Scientist: The target is a bacterial 3-dehydroquinate dehydratase, with this sequence: MAAPILILNGPNLNTLGIRQPEVYGSETLDDVVELCRVTAARFGREIVAFQSNSEGALIDRIHRARGAESGIVINPGGLTHTSVALRDALVIPEVPIVEVHISNVHAREGFRHHSYISGIATAVIAGMGVAGYAAAVEFLATRTS

The starting minibinder is: MIRYIVYMMEDGKYIIHALLDTFEEALKEAKKFRKEYNEDIYVMQISSDDPKSDKEVARIKAN

Colleague: All structures and binding effects here are computed estimates, untested by experiment.

Scientist: How does the variant M44I+S48L+K52N fare?

Colleague: It is far inferior by the score. Binder Met44 rests on target Phe139, and binder Ser48 on target Arg42 and Phe43, while binder Lys52 only grazes the target. The variant has no reliable pose. Leucine may crowd the serine's site, but no change is isolated.

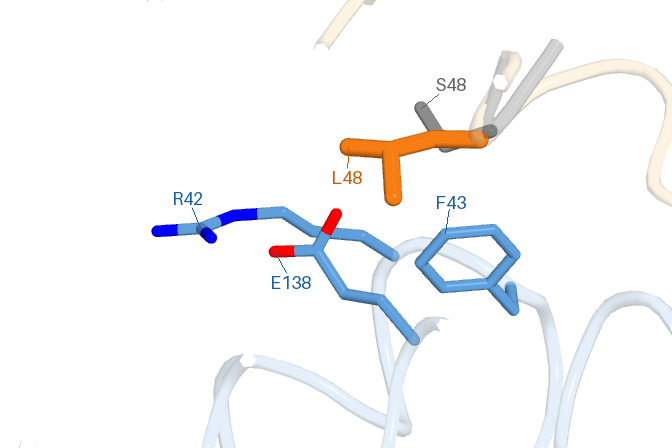
S48L overlaid on the earlier pose near target Arg42, Phe43 and Glu138, with the old side chain gray, the new one orange and target residues blue. Throughout, dashed lines are the polar contacts of just the one model drawn; the discussion ignores those that don't recur across predictions.

Scientist: What about L20A+I41H+I46V?

Colleague: That is computed to be strongly favorable and becomes the incumbent. Binder positions 20 and 41 make no lasting target contact. The smaller Val46 keeps isoleucine's contact with target Thr142 but loses Glu138, and binder Leu19 gains target Ala134. The binder's sheet may settle better, though the credit belongs to the set.

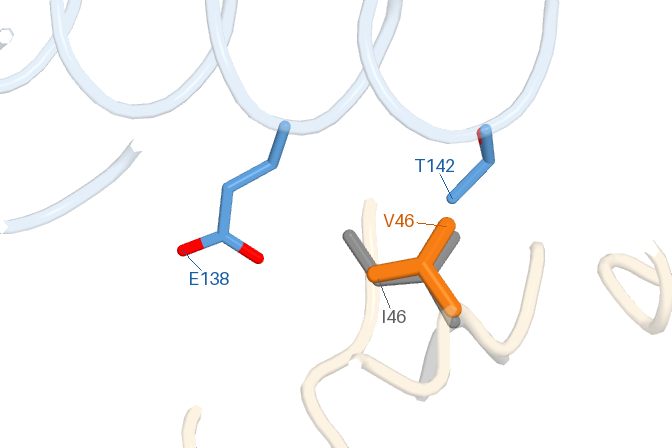
I46V beside target Glu138 and Thr142.

Scientist: And R3M+P51L+D54P?

Colleague: By the score it is much inferior, with no dependable pose. It removes binder Arg3's salt bridge to target Glu138 and replaces two loop residues: Pro51, against target Phe43, and Asp54, against target Thr142. Moving a proline could reshape that loop.

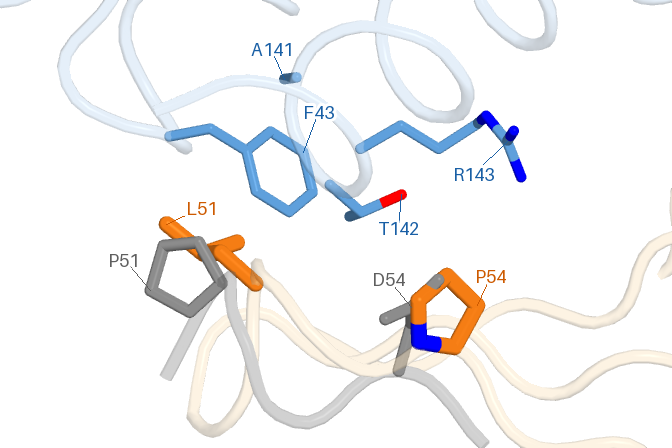
P51L+D54P near target Phe43, Thr142 and Arg143.

Scientist: What does R3E+S47N do?

Colleague: It is far superior by the score, so both changes carry forward. Binder position 3, on the first strand, lies between opposite target charges. Arginine pairs with Glu138 but sits near Arg42; glutamate pairs with Arg42 but sits near Glu138. Binder residue 47 brushes target Phe43 either way. The new pairing may help, but Asn47 could also contribute.

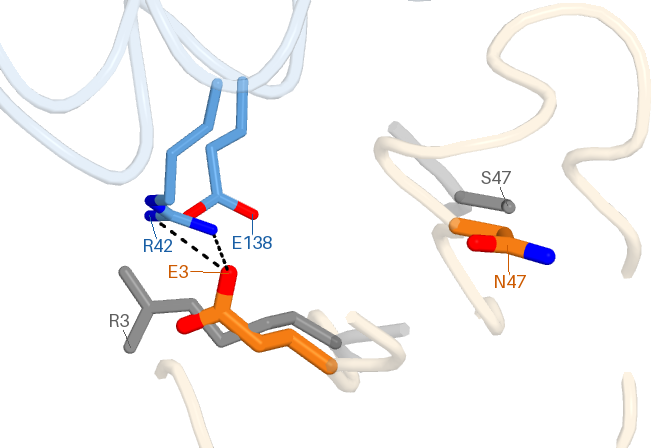
R3E+S47N with target Arg42 and Glu138.

Scientist: How does E3R+A26G+Y42F compare?

Colleague: This variant is computed to be unfavorable. Binder Arg3 returns to target Glu138, giving up the bridge to target Arg42, and binder Met44 gains contact with target Phe139. Binder positions 26 and 42 have no stable target contact, though glycine could loosen the helix at 26.

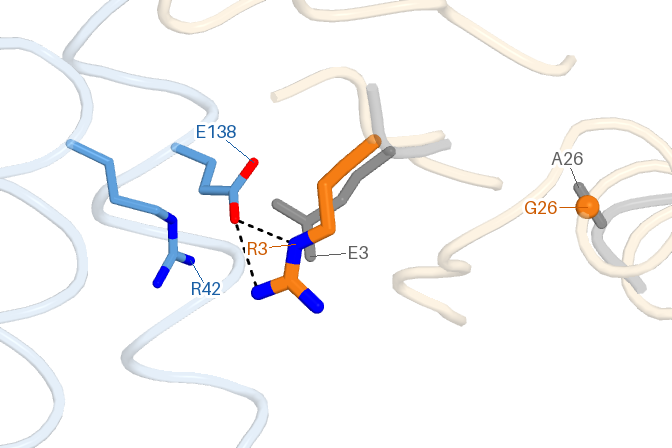
E3R+A26G with target Arg42 and Glu138.

Scientist: And E3R+K31E+E36M?

Colleague: It comes out far inferior by the score. Binder position 3 makes the same switch of partners. On the binder's helix, residue 31 stays clear of the target, while Met36 gains a contact with target Arg108 that glutamate lacks. That addition does not rescue the combination.

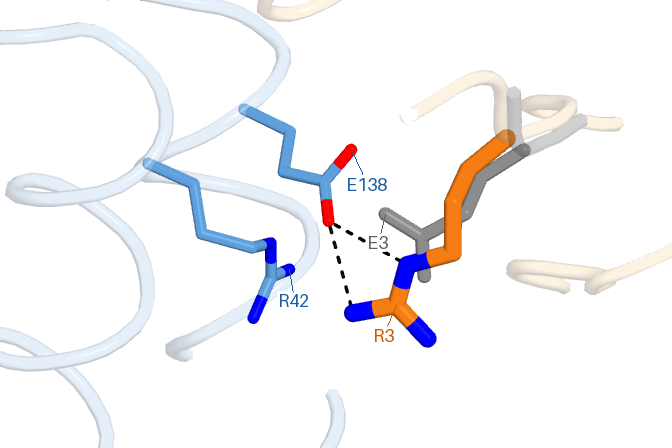
E3R between target Arg42 and Glu138.

Scientist: What happens with just E3R+A26G?

Colleague: The pair is computed to be strongly unfavorable. Binder Arg3 again bridges to target Glu138, Gly26 makes no persistent target contact, and binder Met44 now lies against target Arg143. The loss is larger than with Y42F included, which the contacts do not clearly explain.

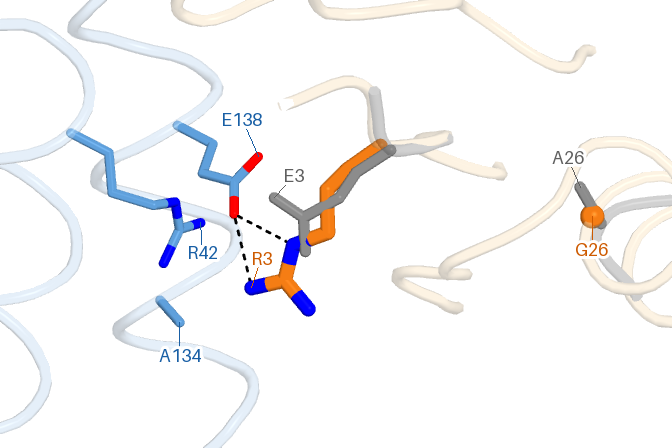
E3R+A26G with target Arg42, Ala134 and Glu138.

Scientist: How about A18G+P51Q?

Colleague: It is inferior by the score. Binder residue 18 only skims target Met128, before and after. Binder Gln51 keeps proline's contact with target Phe43 and adds a hydrogen bond to its backbone. Extra flexibility, from putting glycine in a strand or removing a loop proline, may outweigh that bond.

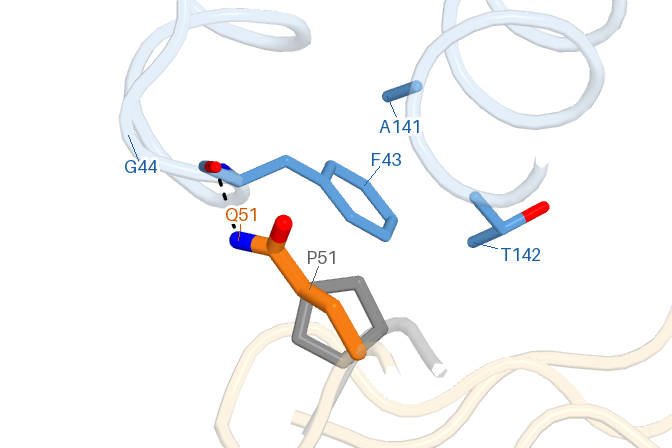
P51Q near target Phe43, Gly44 and Thr142.

Scientist: What comes of E3K+I15T+M44G?

Colleague: A strongly unfavorable result is computed, and the placement becomes uncertain. Lysine removes the binder's acidic partner for target Arg42. Threonine puts a polar group where binder Ile15 meets hydrophobic target Val124. Binder Met44 hardly reaches target Arg143, but glycine could weaken its strand. Any of these might contribute.

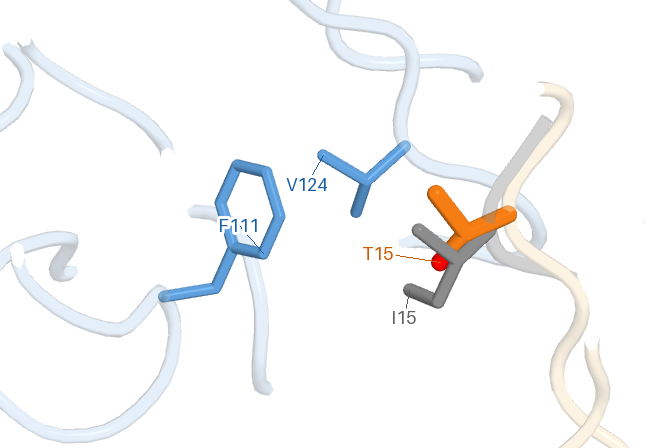
I15T overlaid on the earlier pose near target Phe111 and Val124.

Scientist: And I15Y+S48G?

Colleague: The score rates it far inferior. Binder Tyr15 still meets target Val124, but Gly48 retains only a trace of serine's packing against target Arg42 and Phe43. Binder Pro51 picks up target Thr142. The looser loop contact or the bulkier ring could be responsible.

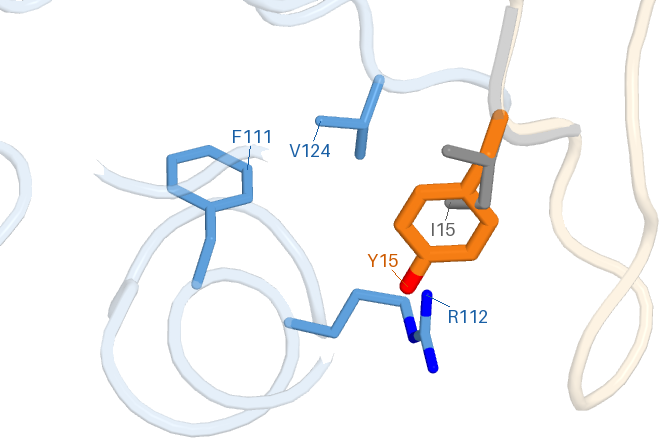
I15Y near target Phe111, Arg112 and Val124.

Scientist: Where does M1Y+S48E+K52Y land?

Colleague: It is markedly inferior by the score, and no pose can be trusted. In the incumbent, binder Met1 and Ser48 both lean on target Arg42, while Lys52 has no regular contact. Glutamate might seem suited to arginine, but larger side chains may not fit there, and target Glu138 is nearby.

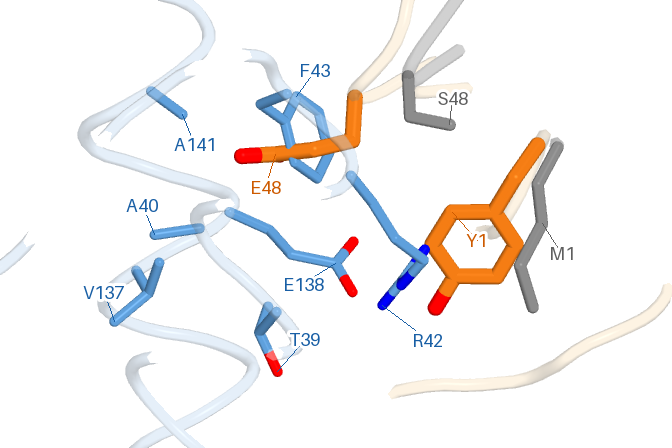
S48E+M1Y overlaid on the earlier pose near target Arg42, Phe43 and Glu138.

Scientist: What about E3K+I5Y?

Colleague: This is computed to be highly unfavorable, without a convincing pose. The binder loses Glu3's bridge to target Arg42, and Ile5, which nestles against target Phe139, becomes a larger, more polar tyrosine. Charge and crowding are both plausible causes.

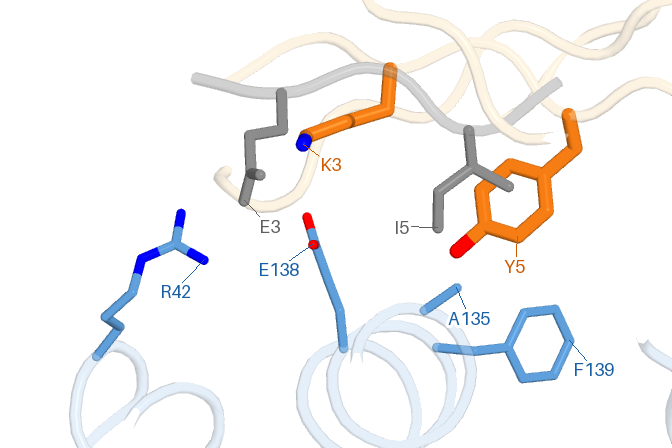
I5Y+E3K near target Arg42, Glu138 and Phe139.

Scientist: How does A26G+K31E do?

Colleague: It is about level by the score, so the incumbent stays. Neither binder helix position holds a target contact, before or after. Their joint tolerance suggests that E3R contributes to the earlier losses involving them, though it never appears alone.

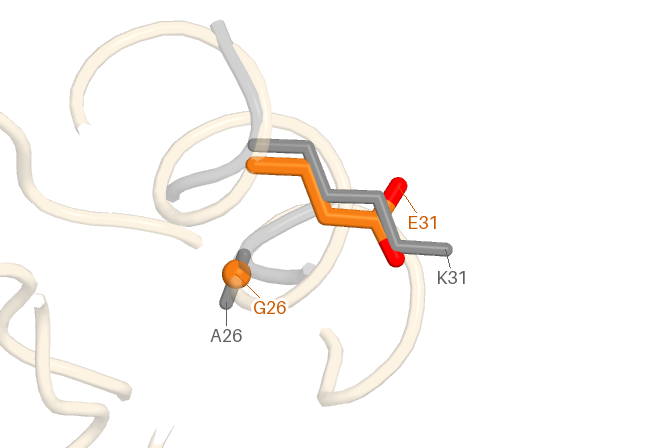
A26G+K31E, with no target residue close enough to be drawn.

Scientist: And S48V+P51I?

Colleague: The computed effect is strongly unfavorable. Binder Val48 keeps target Phe43 but loses Arg42, and Ile51 merely grazes target Phe43 and Ala141, where proline packs against Phe43. Binder Asp54 leaves target Thr142, although Glu3 gains packing with target Glu138. The branched side chains seem to unseat the loop.

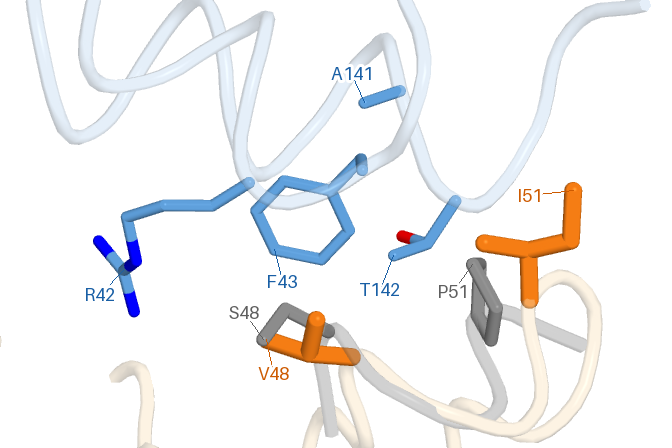
S48V+P51I near target Arg42, Phe43, Ala141 and Thr142.

Scientist: What does E3R+R34Q+D54A give?

Colleague: It is superior by the score and becomes the incumbent. Binder Arg3 pairs with target Glu138 again, and helix residue 34 has no sustained target contact. Binder Ala54 keeps target Thr142 but gives up aspartate's salt bridge to target Arg143. These contacts do not account for the gain, but arginine at position 3 is evidently acceptable with some companions.

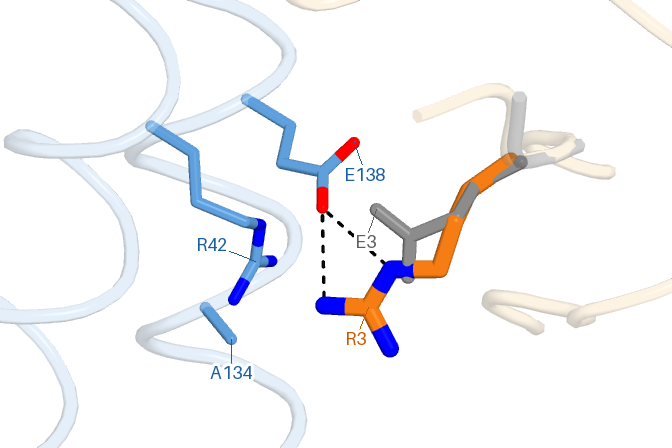
E3R with target Arg42, Ala134 and Glu138.

Scientist: How does H17F+A18E fare?

Colleague: It is computed to be very unfavorable. Both binder strand positions only brush target Met128, before and after, so the contacts leave the loss unexplained. The added bulk or charge may disturb the strand.

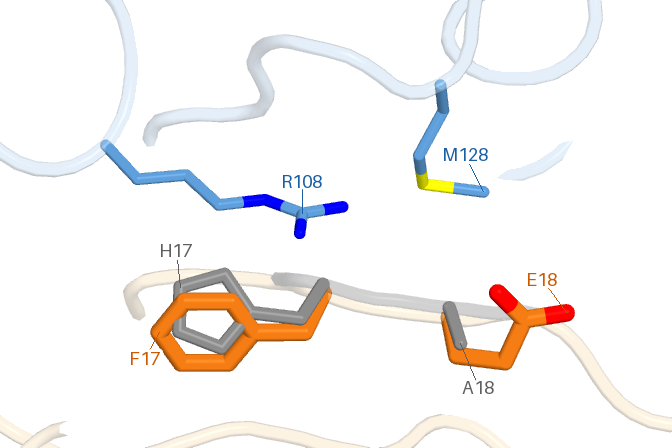
H17F+A18E near target Arg108 and Met128.

Scientist: Which design is best overall?

Colleague: The incumbent, far superior to the start by the score and with a confidently predicted interface. It carries L20A+R34Q+I41H+I46V+S47N+D54A, with position 3 back to arginine: MIRYIVYMMEDGKYIIHALADTFEEALKEAKKFQKEYNEDHYVMQVNSDDPKSAKEVARIKAN

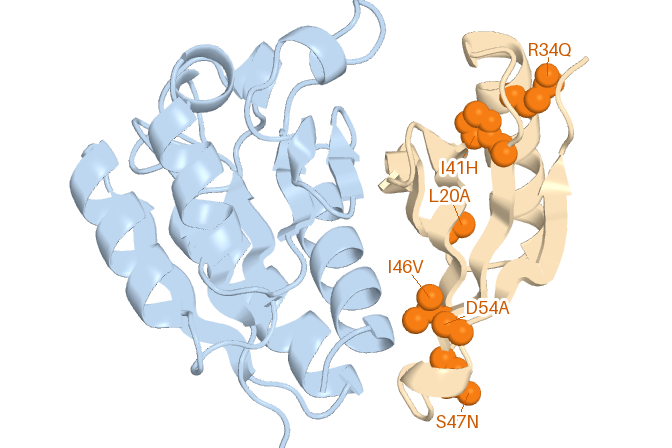
The whole final complex, with the target pale blue, the binder pale orange and side chains differing from the start as orange spheres.

Scientist: So what does this target want from a binder?

Colleague: The predictions favor strand pairing, with binder Tyr14 and Ile16 making backbone hydrogen bonds to target Val124, and Tyr14 also to Thr122. Around that, they favor hydrophobic packing: binder Ile5, Tyr14 and Ile16 on target Phe139, Ile15 on Val124, and Leu19 on Ala134 and Ala135. Binder Tyr14 also hydrogen-bonds to target Arg143, and Glu10 forms a salt bridge with target Arg112.

Near target Arg42, Phe43 and Thr142, they favor compact binder residues: Val46, Ser48, Pro51 and Ala54. Binder position 3 can pair with target Arg42 as glutamate or Glu138 as arginine, depending on the other changes.

The predictions argue against replacing binder Ser48, Pro51 or Ile15, putting lysine at 3, or enlarging positions 5, 17 and 18. Those changes all come in combinations, so each warning is an inference.